# Minibinder design against a Rhodobacterales DUF1850 domain-containing protein

Target sequence: MTGRDRRKRTASVVPALVAMIFGMGGPLPAHACKVTGLSVVRLTDDTVLARAQAQEFTLIWRHSVTLTPVYAAYAIDADGTLRQTEERFAAHGPGMAFGGEGWQIRGDQMVLTLNRPIPQLILRSDIPHQNRLIAGDTEIDLTRWPGVPLEIRATPCKDPVR

Starting minibinder: MSEEEIVEKIVEKIEEAVDETDVSPFDPEPEKLVEVEVGDIEMEIEVGYDYVNVFVKNGMFIVSKDPENYRAFAEYVVENPEEVLEER

Modelled complex:
């Protein structure tokens, strides 16, 4: 279990049932929008560097010691709120499972389930960590813009489709 | 306190938090170590293995562990107080 209780996992089932009744994966107030999206924005000048359509995305980077990927998963809620939902990485032996709460072994990975709202998500990282963003069928290589603060921003439904 | 002094103190506080936090490469959970106040700037610092998560009033910064990145973060915060330190 995460530091969040079991109810958060069961509550996700109830919202999914409501979403299935009212719509095809989009926010209920969306004006013909079927899915939320995101933009990668350079914060120094508010330039949109990349876009994707998705209701969720994953940040992936290389752990500097184990040299294996670390994944941080996020959902984009119907109102545009970003929410961290999962962190996972390779299990490297018994030391990885201390404490026990919130962490589970899934195959060869340690998985932490989260429910943490993030008002603004801003990343500043170095090329050796090989940061990538996966959203649906889209992969965005964040190492294309080293040395600048990047915001991962929800794309409102009233923007033109990209 | 000048903006340059504020930047230098923010970098020092992040470096102190990193130095005082013994994060194993096999420990999955970052640890919230330090609430920091420099001038009017309030931060909470979580130290992971490769990154620090710095919470300011209006968001979270994921900052790779490198003094140049700490400085760039601190400079951004000082130069953009309305975008970082004010609630929306």
């Amino acid at each position: 279990m995460t530091g969040r209780d079991r109810r958060k996992r069961t509550a996700s089932v109830v919202p999914a049932l409501v979403a299935m009744i009212f719509g095809m994966g989009g926010p209920l107030p969306a004006h013909a929008c079927k899915v939320t999206g995101l933009s990668v924005v350079r914060l120094t000048d508010d330039t949109v560097l990349a876009r994707a359509q998705a209701q969720e995305f994953t940040l992936i980077w290389r752990h500097s010691v184990t040299l294996t990927p670390v994944y941080a998963a996020y959902a984009i809620d119907a109102d545009g709120t970003l929410r961290q939902t999962e962190e996972r990485f390779a299990a490297h032996g018994p030391g990885m499972a201390f404490g026990g709460e919130g962490w589970q072994i899934r195959g060869d990975q340690m998985v932490l389930t989260l429910n943490r709202p993030i008002p603004q998500l801003i990343l500043r990282s170095d090329i050796p960590h090989q940061n990538r963003l996966i959203a649906g069928d889209t992969e965005i290589d964040l190492t294309r813009w080293p040395g600048v603060p990047l915001e991962i921003r929800a794309t409102p439904c009233k923007d033109p489709v990209r | 306190m000048s903006e340059e002094e504020i930047v230098e103190k923010i970098v020092e506080k992040i470096e102190e938090a990193v130095d005082e936090t013994d994060v194993s490469p096999f420990d999955p959970e970052p640890e919230k170590l330090v609430e920091v106040e420099v001038g009017d700037i309030e931060m909470e610092i979580e130290v992971g293995y490769d990154y620090v998560n710095v919470f300011v009033k209006n968001g979270m910064f994921i900052v790779s562990k490198d003094p140049e990145n700490y400085r760039a973060f601190a400079e951004y915060v000082v130069e953009n107080p309305e975008e970082v330190l004010e609630e929306r």

All structures and outcomes described here are computed predictions, and none has been measured in the laboratory.

## D27→Q

In predicted binding, the binder mutation D27→Q has the advantage over the starting design. The loop aspartate has no lasting target contact, and glutamine only grazes target F89 and A97. Shedding a negative charge may therefore matter more than any new contact. This candidate becomes the running best.

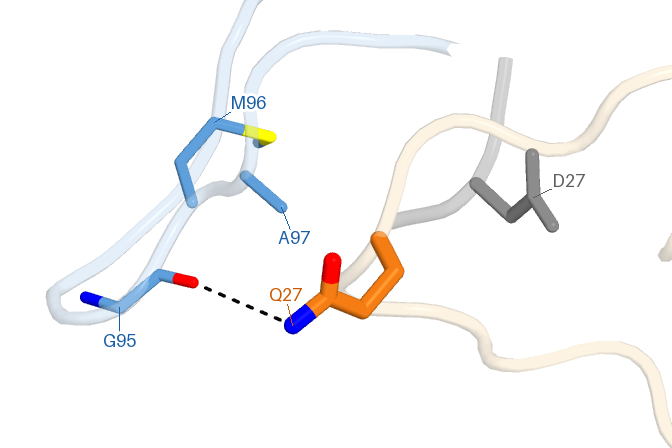
D27→Q near target G95, M96 and A97, with the old side chain gray, the new one orange and target residues blue. The close-ups each come from a single predicted structure, whose polar contacts are dashed; the discussion ignores those that don't recur across predictions.

## N58→Y

The predicted effect of N58→Y is weaker binding. The loop asparagine brushes target P119 and Q120, whereas tyrosine rests against P119 alone. Binder F26 also loses contact with target V65. A small polar side chain may suit this spot better, and N58 stays.

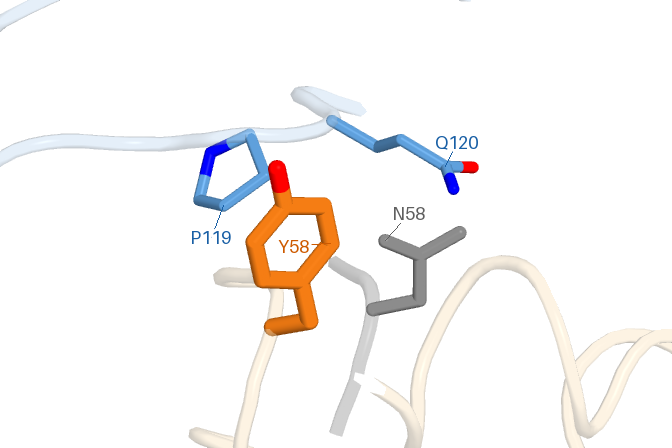
N58→Y beside target P119 and Q120.

## E46→M

Compared with the running best, E46→M is predicted to roughly preserve affinity. This strand position gives up its salt bridge to target R116, which methionine hardly reaches. New hydrogen bonds from binder N58 and E83 to target Q120 might compensate. The mutation is not kept.

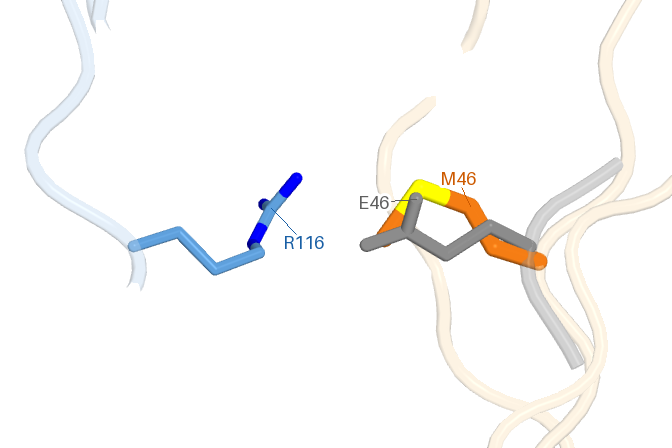
E46→M beside target R116.

## E46→N

Modelled engagement of the target is essentially unchanged with E46→N. Asparagine loses the same salt bridge and makes no lasting contact in its place. The pairing with target R116 thus seems dispensable, perhaps because water competes well for surface charges. With no gain on offer, E46 remains.

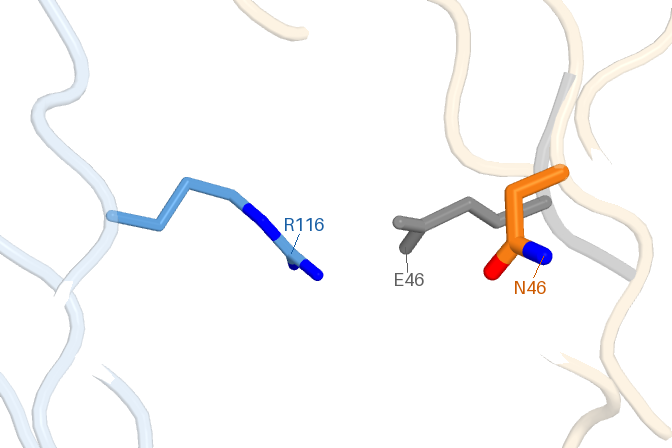
E46→N beside target R116.

## D50→N

The D50→N change sharply decreases the binder's predicted affinity. The loop aspartate hydrogen-bonds to target S64, including its backbone, and lies against target H129. With asparagine, no reliable binding arrangement emerges. The two side chains are similar in size, so the site probably needs the carboxylate's charge and its ability to accept hydrogen bonds through both oxygens. D50 stays.

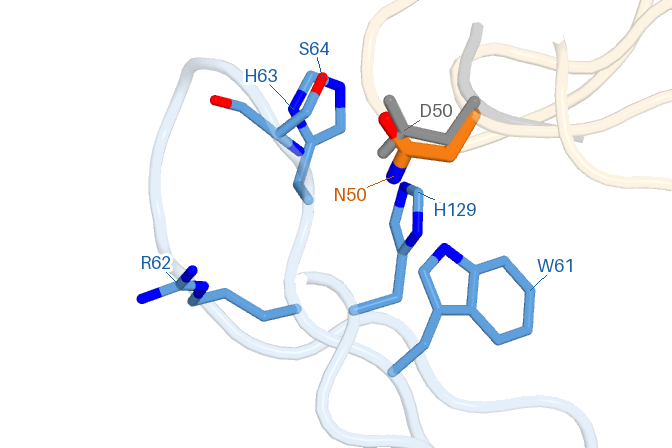
D50→N overlaid on the earlier pose, near target H63, S64 and H129.

## F61→E

Between F61→E and the running best, predicted binding strongly favors the running best. The phenylalanine, on the binder's fourth strand, sits against target I122. The glutamate candidate cannot be placed with confidence, plausibly because a charge is a poor partner for that hydrocarbon surface. It is discarded.

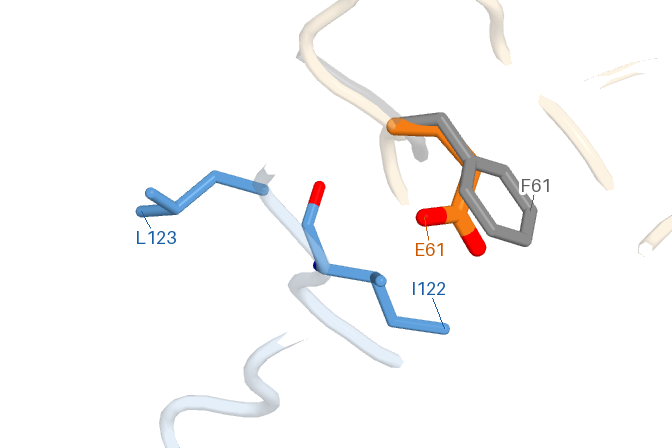
F61→E overlaid on the earlier pose, beside target I122 and L123.

## I62→Y

With I62→Y, binding is expected to become much weaker. Isoleucine nestles against target L121 and L123 while its backbone pairs with target I122, joining binder and target strand to strand. Tyrosine leaves the binding mode uncertain. Its bulky, hydroxyl-tipped ring may not fit without disturbing that pairing, and I62 is retained.

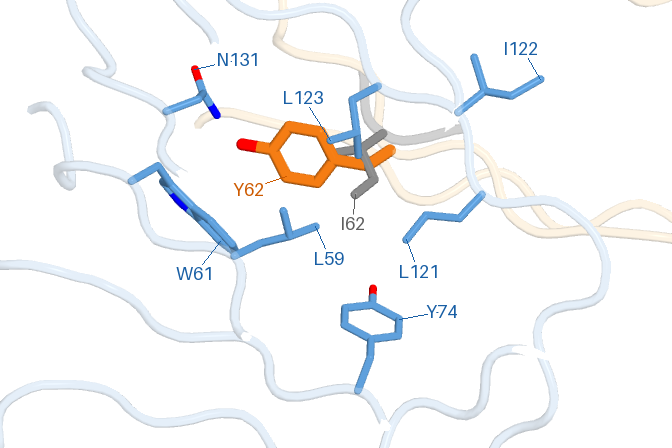
I62→Y among target W61, L121, I122 and L123.

## F61→V

F61→V is predicted to reduce affinity relative to the running best. Valine still touches target I122, but presumably covers it less fully than the ring does. Binder D66 also comes near the like-charged target D126. Taken with the glutamate result, this suggests that both size and nonpolar character count here. F61 stays.

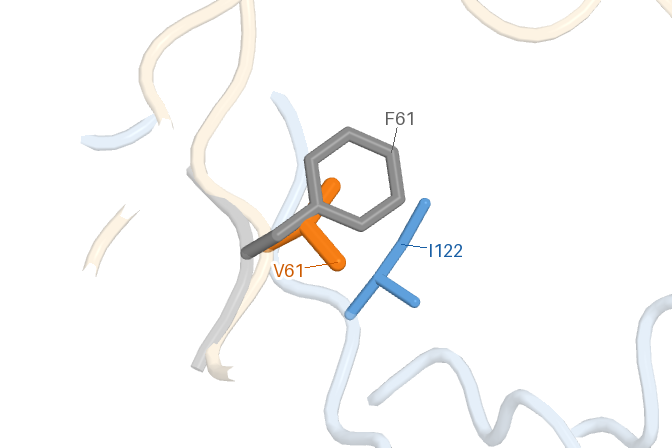
F61→V against target I122.

## Y49→M

Predicted engagement holds about steady with Y49→M. The loop tyrosine lies against target H63 and V65, and methionine keeps only the V65 contact. A flexible nonpolar side chain apparently serves about as well as the ring. The running best is unchanged.

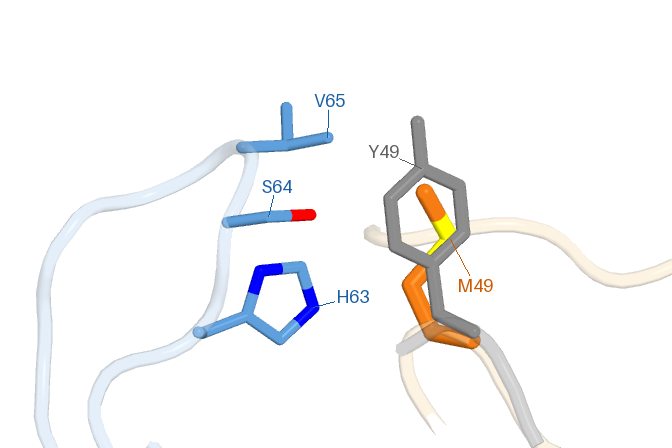
Y49→M near target H63, S64 and V65.

## M60→G

Within the binder, M60→G greatly lowers computed affinity. Methionine leans on target I118, and its backbone hydrogen-bonds to target Q120 and I122. The glycine candidate finds no dependable pose. Glycine removes the hydrophobic side chain and favors strands poorly, so it probably undermines both packing and pairing. M60 is kept.

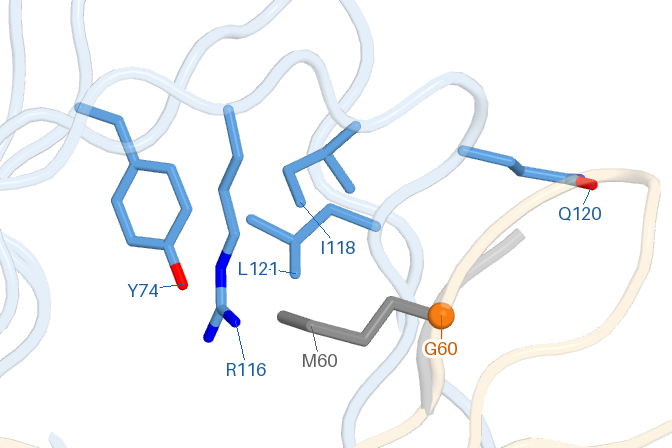
M60→G overlaid on the earlier pose, near target Y74, I118, Q120 and L121.

## Q27→L

Q27→L versus the running best is about a tie in predicted binding. Leucine trades glutamine's glancing contacts with target F89 and A97 for packing against target G95. Two quite different neutral residues perform alike, which fits the idea that aspartate's charge is the drawback here. Q27 carries forward.

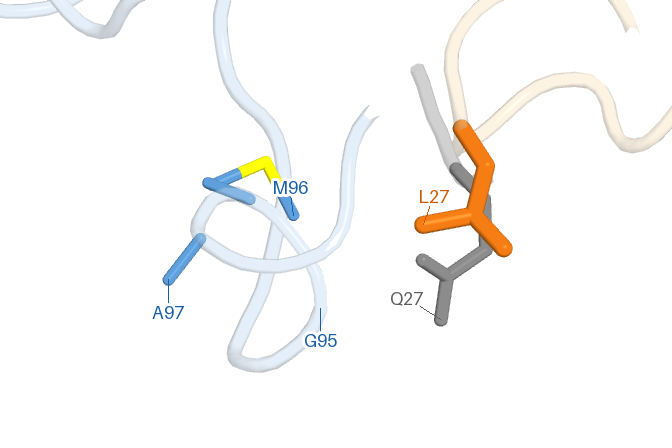
Q27→L near target G95, M96 and A97.

## G48→R

The expected effect of G48→R is much stronger binding. The loop glycine makes no sustained contact, whereas arginine reaches target E87 and forms a salt bridge, despite the positive target R116 nearby.

Binder E29 also gains a backbone hydrogen bond to target W103, while binder Y51 loses its contacts with target H129 and N131. The new charge pair probably drives the net gain, and this candidate becomes the running best.

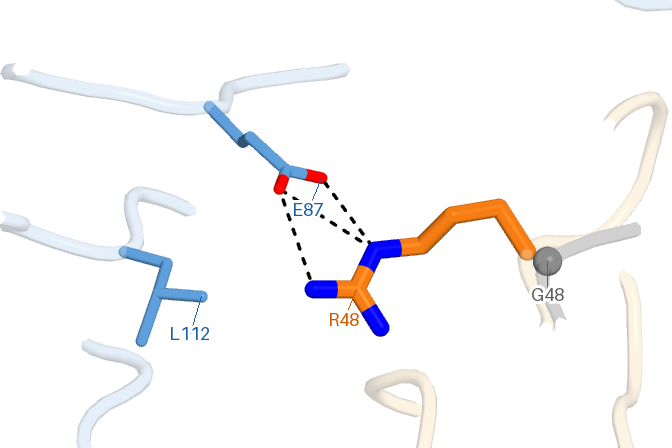
G48→R near target E87 and L112.

## Y49→F

Compared with the running best, Y49→F is expected to leave affinity about the same. Phenylalanine keeps the contacts with target H63 and V65, so the tyrosine hydroxyl appears to add little. Y49 remains.

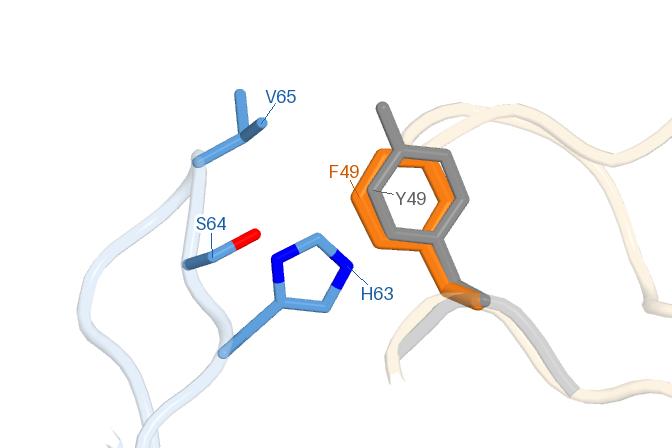
Y49→F near target H63, S64 and V65.

## P28→Y

Modelled engagement falls steeply with P28→Y. Proline lies against target G100 and W103, and tyrosine against target F89 and W103. Binder E29 loses its backbone hydrogen bond to target W103, and binder I62 loses contact with target W61. Proline's compact, rigid ring may hold the loop in a shape that added aromatic bulk disrupts. The mutation is dropped.

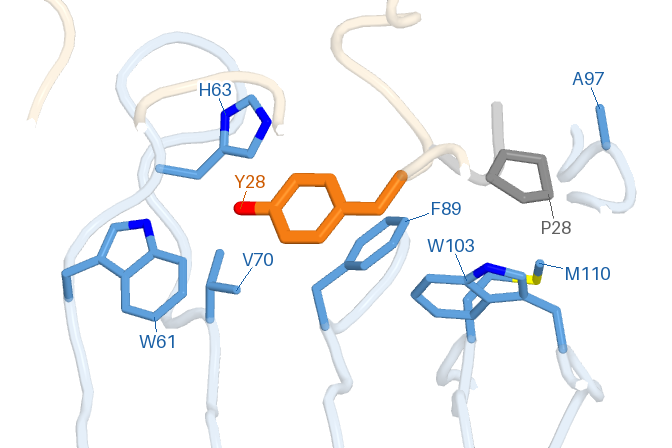
P28→Y among target F89, A97, W103 and M110.

## Y76→K

The Y76→K change substantially decreases predicted affinity. From the binder's second helix, tyrosine spans target L43 and P149. Lysine keeps only P149, and the binder shifts on the target. A slender, charged side chain is probably a poor cover for this nonpolar patch, particularly with target R124 close by. Y76 stays.

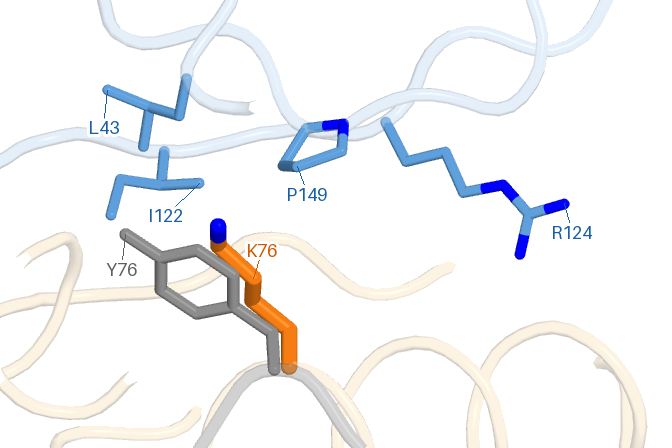
Y76→K near target L43, I122, R124 and P149.

## S64→N

Against the running best, the binder mutation S64→N has the advantage in predicted binding. Serine, on the fourth strand, simply rests against target D126. Asparagine hydrogen-bonds to target W61, D126 and N131 and also touches H129, while binder D50 gains a hydrogen bond to that histidine. The longer amide, both donor and acceptor, seems well matched to this polar site. This candidate is the new running best.

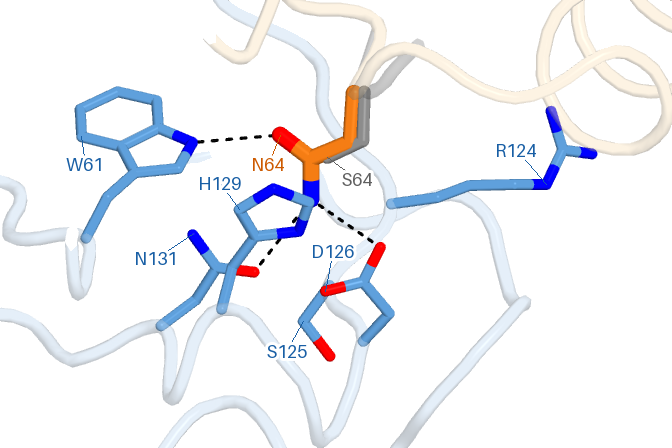
Binder S64→N among target W61, D126, H129 and N131.

## R48→G

Reverting with R48→G is predicted to make binding much weaker. Glycine loses the salt bridge and packing with target E87, and the backbone hydrogen bond from binder E29 to target W103 disappears too. This mirrors the forward mutation and suggests that arginine remains important with binder N64 present. R48 is retained.

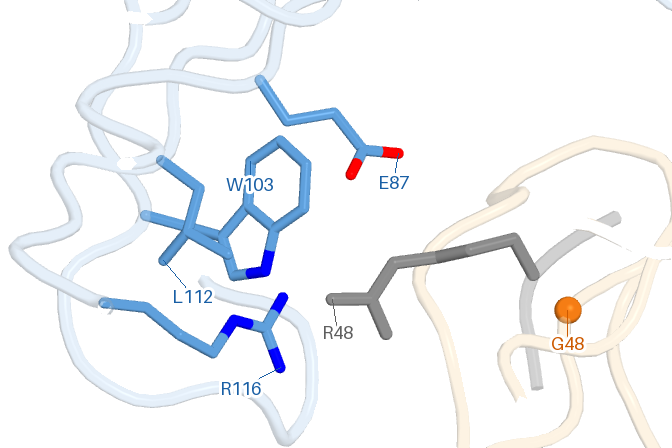
R48→G near target E87, W103, L112 and R116.

## The resulting design

The best design overall carries D27→Q, G48→R and S64→N. It is predicted to bind far better than the starting design, with a confidently modelled interface.

Final sequence: MSEEEIVEKIVEKIEEAVDETDVSPFQPEPEKLVEVEVGDIEMEIEVRYDYVNVFVKNGMFIVNKDPENYRAFAEYVVENPEEVLEER

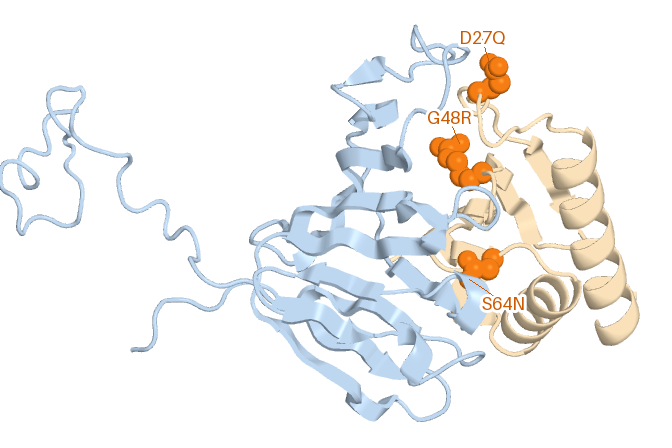
The final complex, with the target pale blue, the binder pale orange and the side chains that differ from the start shown as orange spheres.

## What this target wants from a binder

The predictions favor a binder strand that pairs with the target backbone at Q120 and I122 and presents well-fitted hydrophobic side chains: methionine at 60, phenylalanine at 61 and isoleucine at 62. Binder Y76 extends this nonpolar contact over target L43 and P149, and binder P28 suits the surface at target W103.

The favored polar contacts are specific. Binder position 48 calls for arginine facing target E87, position 50 for aspartate at target S64 and H129, and position 64 for an amide that reaches target W61, D126 and N131. There is more freedom at binder position 46, at 49 among sizeable nonpolar or aromatic residues, and at 27, where neutral glutamine and leucine do equally well.

The predictions argue against glycine at binder positions 48 and 60, tyrosine at 28, 58 and 62, aspartate at 27 and asparagine at 50. They also disfavor shrinking binder F61 or replacing either F61 or Y76 with a charged residue.